# Fitting a two-helix minibinder to a PIN-family toxin

How do you cover a greasy patch when there are charges all around it? That was the chemical problem posed by our target, the PIN-family toxin component of a toxin-antitoxin system from Sphingomonadales. Its largely helical site mixed leucines and valine with acidic and basic side chains and exposed backbone groups.

Here was the target: MNAPLRLVLDTNVVLSALLWEGRPAELLDLGATDRVRLFTSERLVAELEQSLAKPRLASRLKAVGLTPQQHGANYASLASIVATAPLPEPVSRDSDDDHVLACALAASADAVITGDEDLLVLGAFRGIAMLRVAECLAVIAALTEPRE

And here was the starting binder, 64 residues long: DEDLEAFENAFKFFGRVFIKQSRKFFKENPDAGEEEIEEFLKPFIEEGETLARSFERILARAAQ

This is the structural model for those sequences.
Amino acid sequence: MNAPLRLVLDTNVVLSALLWEGRPAELLDLGATDRVRLFTSERLVAELEQSLAKPRLASRLKAVGLTPQQHGANYASLASIVATAPLPEPVSRDSDDDHVLACALAASADAVITGDEDLLVLGAFRGIAMLRVAECLAVIAALTEPRE
Amino acid sequence: DEDLEAFENAFKFFGRVFIKQSRKFFKENPDAGEEEIEEFLKPFIEEGETLARSFERILARAAQ
Repeated sequence: MNAPLRLVLDTNVVLSALLWEGRPAELLDLGATDRVRLFTSERLVAELEQSLAKPRLASRLKAVGLTPQQHGANYASLASIVATAPLPEPVSRDSDDDHVLACALAASADAVITGDEDLLVLGAFRGIAMLRVAECLAVIAALTEPRE
Repeated sequence: DEDLEAFENAFKFFGRVFIKQSRKFFKENPDAGEEEIEEFLKPFIEEGETLARSFERILARAAQ
């Protein structure tokens, strides 16, 4: 079998995938069924847990019943955790986004999946594409279509 | 119903993670004993019980 795409999802993509039906959830399911490979870092998992704890999500989190830490552990078990090093120089306009790029570099990712304009404006970083969820799903669909 | 939607999405993801992690666990630990299996299952049992209670609560509200 050909190697699946290697992806890093930014925190908002993962949060959306866990709590709402839609394209982010579909992408996460592709990771869960090994149609793509998902990579993350301890920093990204911690960021996800912090984001899940925000009061604006309290009713959605209560409806499911799982804690932010349980969601984080489930995502971390699905993805492959990589050890990251700081980038040698700042890259993105928001330095907080550089840890996503550091993860993608450490994972030898094909793409970072994000809705963040500060990352999308890069277009690519050291051969790693910056894609929206819908763009990523279109690439996956094109790669898996039978030709014969 | 938004609560049912959130639950259904979470339940599907839980099932996917459980099956993937179970396959990985037994592939990597073919000689796992009873204690090792119980420790592996513990977080999934806890989450499954939580999800079951959430589902009961959602159904109870829908019946009103």

Every structure and outcome here came from computer prediction, and none was confirmed by experiment.

The binder's first helix ran along the site, placing F13 against target L18, L28 and L78, while its second helix lay over the target loop around L66. Each mutant carried two swaps and was compared with the parent sequence, meaning the best design up to that point. Only an improvement replaced the parent.

## The polar rim

We began with K12R+E47Q, which was predicted to be helpful. Binder position 12 went from grazing target E21 to grazing target A25 and D29. On the second helix, Q47 did what the glutamate had done, resting against target L66 and Q70 and hydrogen bonding to N74. Elsewhere, binder K20 lost a hydrogen bond to the backbone of target L78.

The contacts offered no obvious reason for the gain, although a neutral amide may be easier to bury beside a leucine than a carboxylate. Both swaps entered the parent sequence.

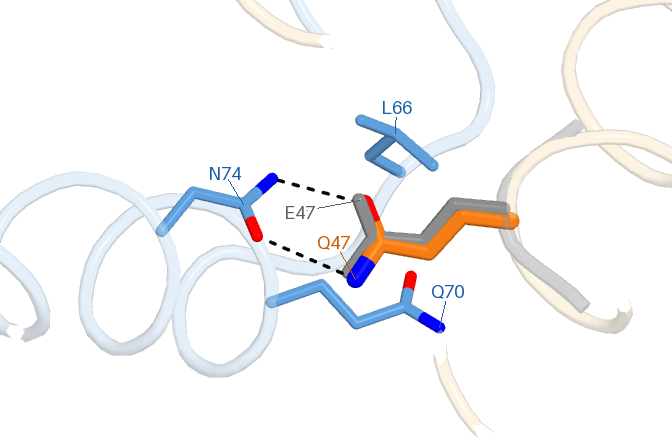
E47Q beside target L66, Q70 and N74, with the old side chain in gray, the new one in orange and target residues in blue. Only one of the repeated predictions is pictured each time, with dashes for its possible hydrogen bonds; the text follows the consensus of the predictions, so the two can differ.

For R16Q+L51Y, the prediction was very harmful. Binder R16 had formed a salt bridge with target D29 and lain against A32 and T33. Glutamine, shorter and uncharged, gave up both the bridge and T33. Meanwhile, tyrosine at binder position 51 added target V64 to the existing L66 contact, and binder Q47 slipped off target Q70. Either the missing charge or the bulky phenol could have been responsible.

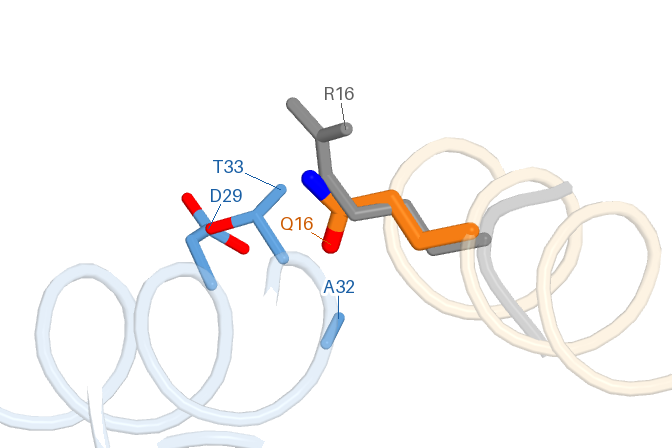
R16Q with target D29, A32 and T33.

R16K+V17I was predicted to be harmful. Lysine preserved the salt bridge to target D29 but no longer reached T33. Isoleucine touched target N74 just as valine had, and binder K20 lost its packing against target L78. So positive charge survived and the design still suffered, perhaps because arginine's broad tip fitted better, or because the larger isoleucine disturbed its neighbors.

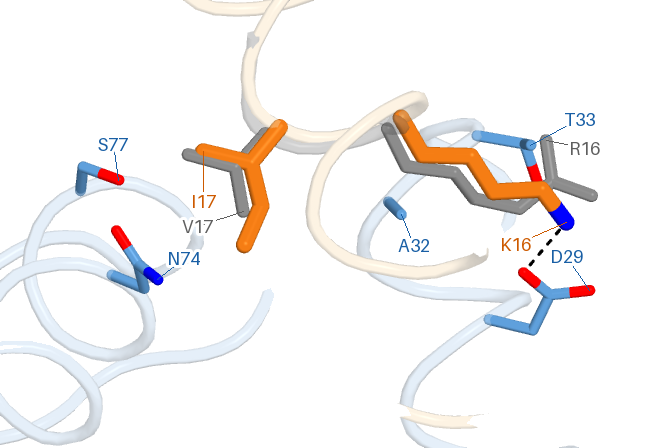
R16K+V17I among target D29, A32, T33, N74 and S77.

## The edges and center of the leucine patch

F7G+R12Q came out as very harmful in the prediction, and the mutant could not be placed reliably on the target. Yet binder F7 had only brushed target V64, and binder R12 had only brushed target A25 and D29. Such faint contacts explained little. Glycine favors flexibility, so I suspect that putting it in place of a large ring weakened the binder's own helix.

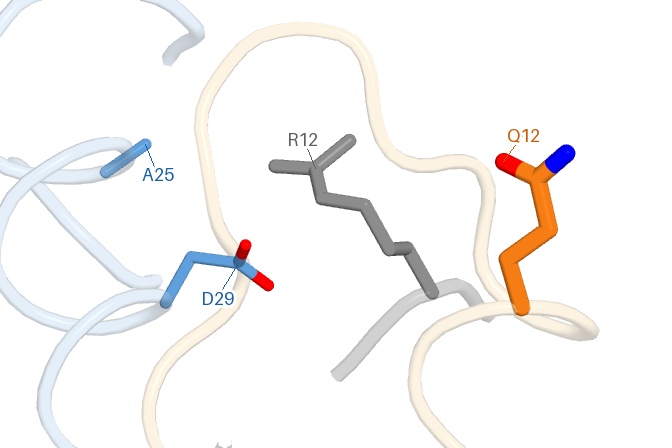
R12Q near target A25 and D29, with the mutant overlaid on its parent's pose.

A6M+Q47G was likewise predicted to be very harmful, leaving the binding geometry uncertain. In the parent sequence, the small A6 had sat against target R60, where methionine may have needed too much room. Glycine, for its part, removed the side chain that had met target L66, Q70 and N74. The two effects could not be separated.

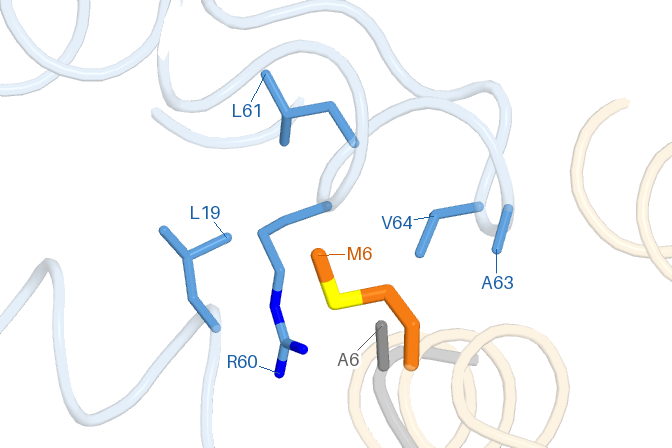
A6M amid target L19, R60, L61, A63 and V64.

With F13Y+V17N, the predicted effect was strongly harmful. Tyrosine stayed against target L18 and L28 but lost L78, while asparagine at binder position 17 moved from target N74 to L78. Binder K20 traded its packing on that leucine for a backbone hydrogen bond, and binder Q47 left target Q70. Notice that both swaps brought polar groups toward leucines, which probably could not repay the cost of stripping away their water.

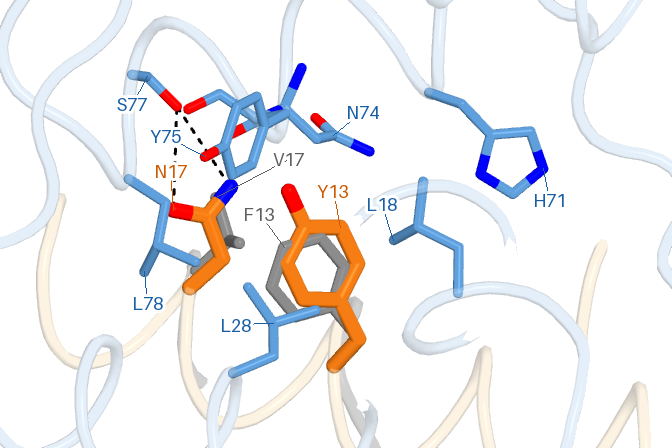
F13Y+V17N with target L18, L28, H71, N74, Y75, S77 and L78.

A6V+Q21K was predicted to be harmless, with no real gain, so the parent stayed. Valine kept the contact with target R60 and added A63. Lysine still lay against target S77 but dropped the glutamine's hydrogen bond to its backbone, and binder V17 lost target N74. Apparently position 6 had a little spare room and that hydrogen bond was dispensable, unless a gain and a loss had canceled.

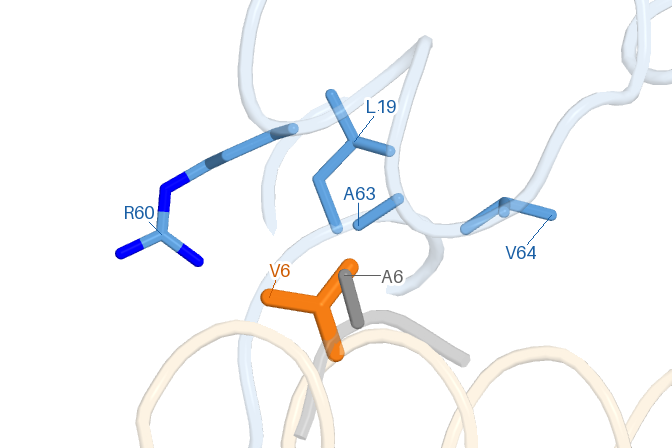
A6V beside target L19, R60, A63 and V64.

## Around the target's R60 and its L66 loop

The prediction for V17T+L51Y was very harmful. Threonine only skimmed target N74, S77 and L78, where valine had rested firmly on N74. Tyrosine again spanned target V64 and L66, binder Q47 again lost target Q70, and binder K20 regained its hydrogen bond to the target L78 backbone. That repeated pattern cast suspicion on L51Y, though it never appeared alone.

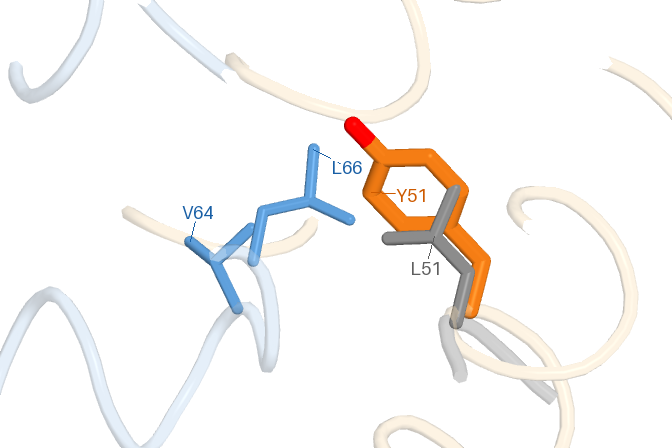
L51Y against target V64 and L66.

E5K+L51F was predicted to be harmless, but no better than the parent sequence. Binder E5 had been in a mixed position, salt bridged to target R60 yet close to the like charge of target E21. Lysine hardly touched either, so attraction and repulsion may have vanished together. Phenylalanine simply kept the leucine's contact with target L66. A ring could evidently fit at position 51, which suggested that any trouble with tyrosine came from its hydroxyl.

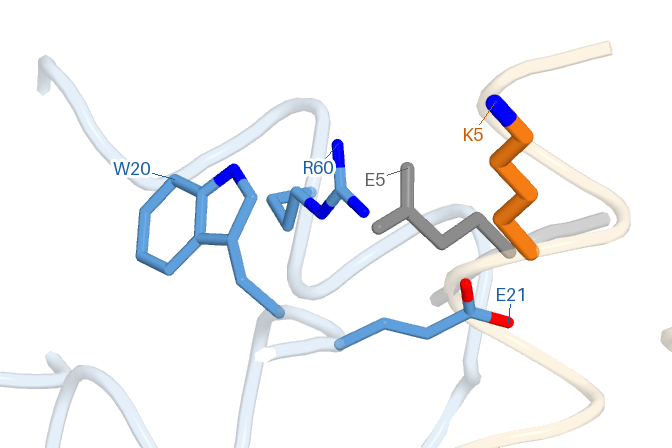
E5K near target W20, E21 and R60.

Q21H+Q47M was predicted to be severely harmful and gave no dependable arrangement of the complex. Both binder glutamines had made hydrogen bonds, Q21 to the backbone of target S77 and Q47 to target N74. Methionine could not readily replace the latter. Since the S77 bond had been lost earlier without net harm, position 47 seemed the likelier cause, though histidine may have brought its own problems.

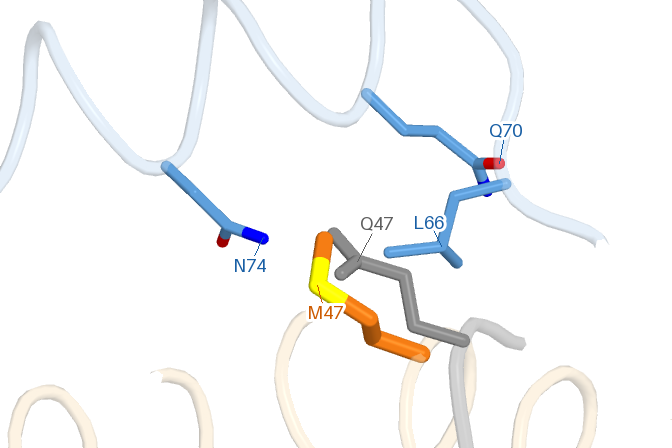
Q47M with target L66, Q70 and N74.

For A6G+L51M, the computed effect was very harmful too, with no trustworthy placement. Glycine removed the methyl group that had rested on target R60 and probably loosened the first helix. Methionine replaced the branched leucine on target L66 with a more flexible chain, which may have been costlier to hold in place.

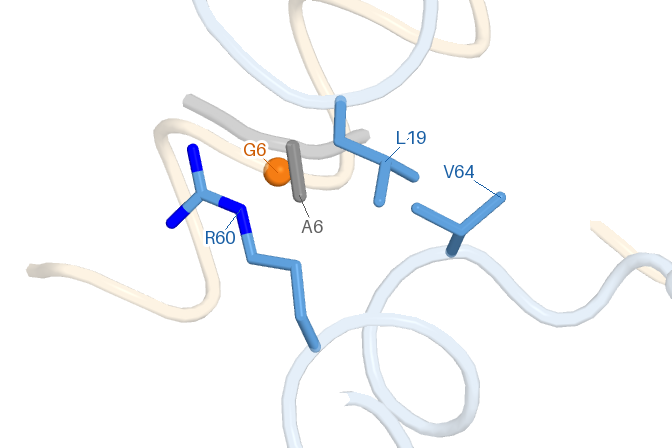
A6G beside target L19, R60 and V64.

D3E+T50I was predicted to be helpful. Glutamate, one carbon longer than aspartate, kept the contact with target A63 and reached a new hydrogen bond with target S59. Isoleucine covered target G65 and L66 as threonine had, but with hydrocarbon in place of a hydroxyl, plausibly a better match for that leucine. Binder E5 also came to rest against target W20. Neither swap could claim sole credit, and both joined the parent sequence.

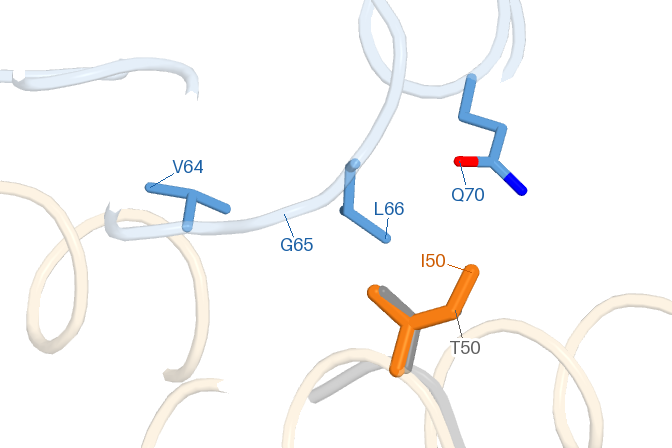
T50I at target V64, G65, L66 and Q70.

## The target's D34 and the neighboring leucines

F7I+K20F was predicted to be very harmful. At binder position 7, isoleucine made the same glancing contacts with target A63 and V64 as phenylalanine. The visible change was at binder K20, which had salt bridged to target D34, hydrogen bonded to the G31 backbone and lain along L78. The new ring met target A32 and L78 but could make neither polar interaction, and binder R16 lost target T33. Those losses probably outweighed the added nonpolar surface.

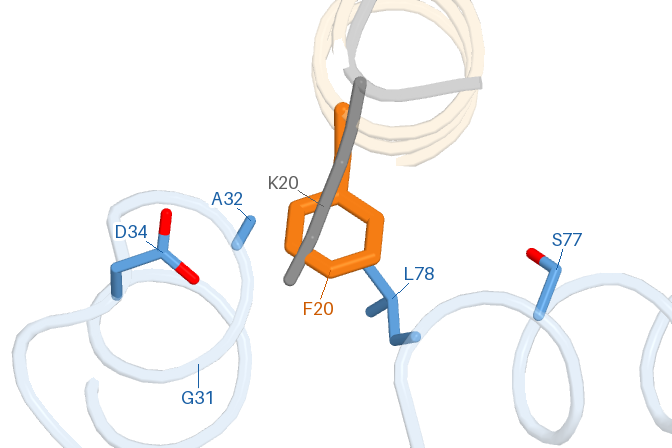
K20F among target G31, A32, D34, S77 and L78.

K20Y+S54N was harmful, according to the prediction. Tyrosine also settled on target A32 and L78 without replacing the lysine's polar bonds, and binder R16 again lost target T33. On the second helix, S54 had hydrogen bonded to the backbone of target V64. The larger asparagine merely leaned on target A63 and V64, so both swaps had exchanged polar bonds for packing.

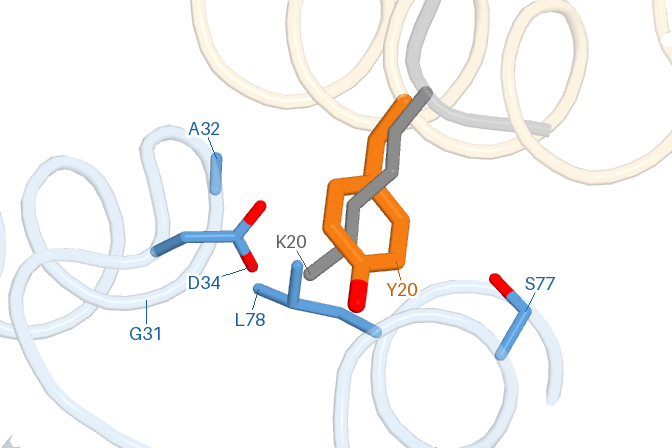
K20Y with target G31, A32, D34, S77 and L78.

K20F+S54N was predicted to be very harmful. The same polar bonds disappeared, as did the contact between binder R16 and target T33. This time N54 touched only target V64, and binder Q47 lost target Q70. Because this mutant differed from the previous one by just a hydroxyl, tyrosine appeared the less damaging ring at position 20, perhaps because it better suited the polar rim.

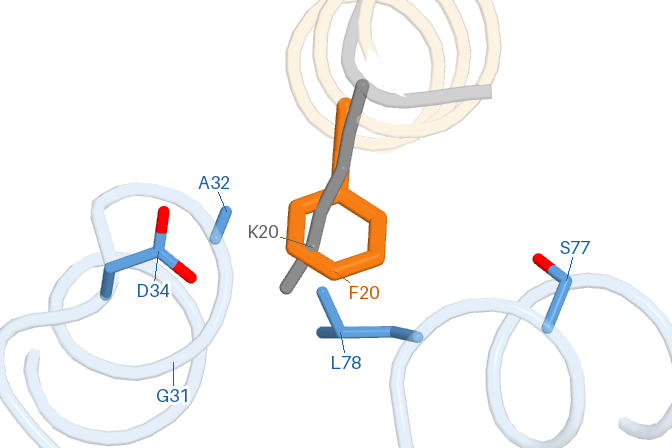
K20F beside target G31, A32, D34, S77 and L78.

For F13H+K20F, the predicted result was strongly harmful. In the current parent, F13 reached target L18, L28, N74, Y75 and L78. The smaller, more polar histidine held only L18 and L28, while F20 again forfeited the bonds to target G31 and D34. Binder N9 picked up target L19 and E21, and binder R16 exchanged target T33 for L28, but binder Q47 lost target Q70. The rearrangement apparently could not compensate for a poorly filled center.

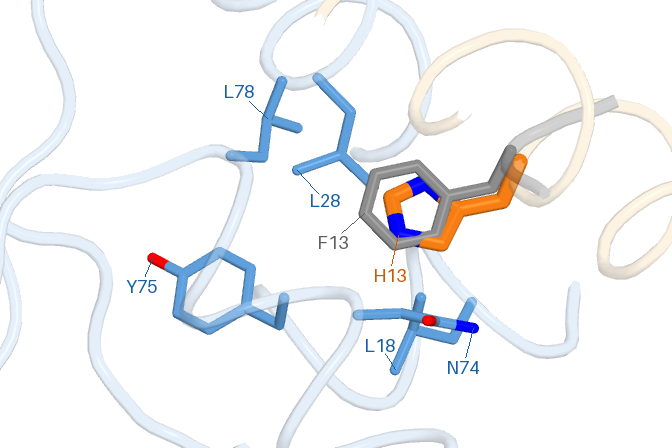
F13H against target L18, L28, N74, Y75 and L78.

E5R+F13H was predicted to be very harmful. Histidine retained only target L18. Arginine scarcely met target E21 and R60, giving up the glutamate's R60 salt bridge, W20 contact and hydrogen bond to the E21 backbone. Binder N9 shifted its backbone hydrogen bond from target W20 to L19, and binder E2 lost target R60. Binder R16 left target T33 and bonded to the A25 backbone. With a positive charge tolerated earlier at position 5, the histidine was my main suspect.

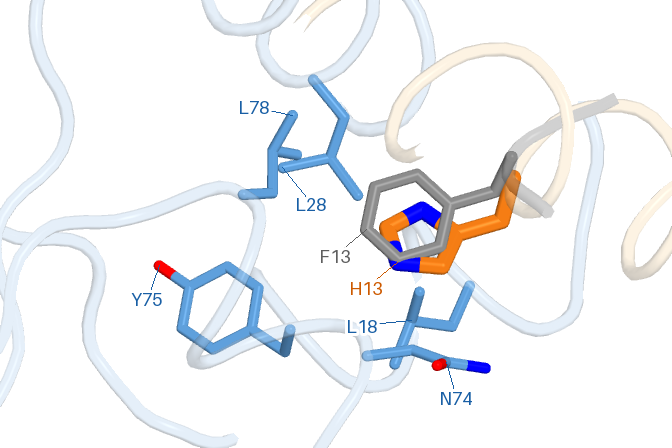
F13H with target L18, L28, N74, Y75 and L78.

## The interface as a whole

The best design carried D3E+K12R+E47Q+T50I. It was predicted to be far better than the start, and its modeled interface was a confident one.

Its sequence was: DEELEAFENAFRFFGRVFIKQSRKFFKENPDAGEEEIEEFLKPFIEQGEILARSFERILARAAQ

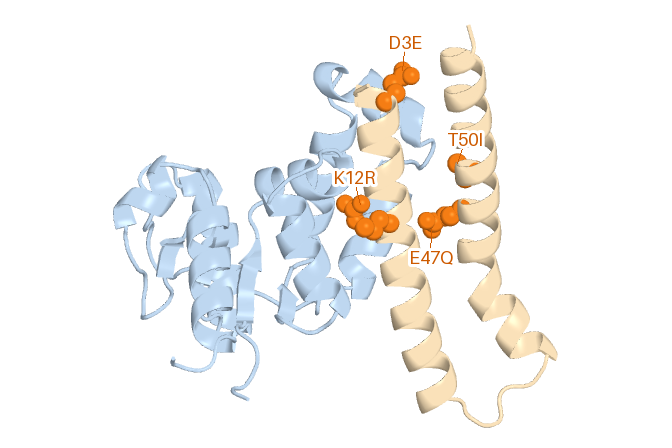
The final complex, with the target in pale blue, the binder in pale orange and side chains that differ from the start as orange spheres.

So what did this target want? Bearing in mind that swaps always came in pairs, the predictions favored a nonpolar center, with binder F13 on the target's leucines and V17 beside it. Around that center they favored long, positive side chains, binder R16 for target D29 and binder K20 for target D34 and the G31 backbone.

Over the target's L66 loop, they favored isoleucine at binder position 50 and leucine or phenylalanine at 51. Hydrogen bonds framed the site, from binder E3 to target S59, N9 to the target W20 backbone, Q47 to target N74 and S54 to the target V64 backbone. Binder position 6 suited alanine or valine, and positions 5 and 21 each tolerated lysine.

The things to avoid, by these predictions, were glycine within the helices, polar groups at positions 13 and 17, tyrosine at 51, and aromatic rings in place of the lysine at 20.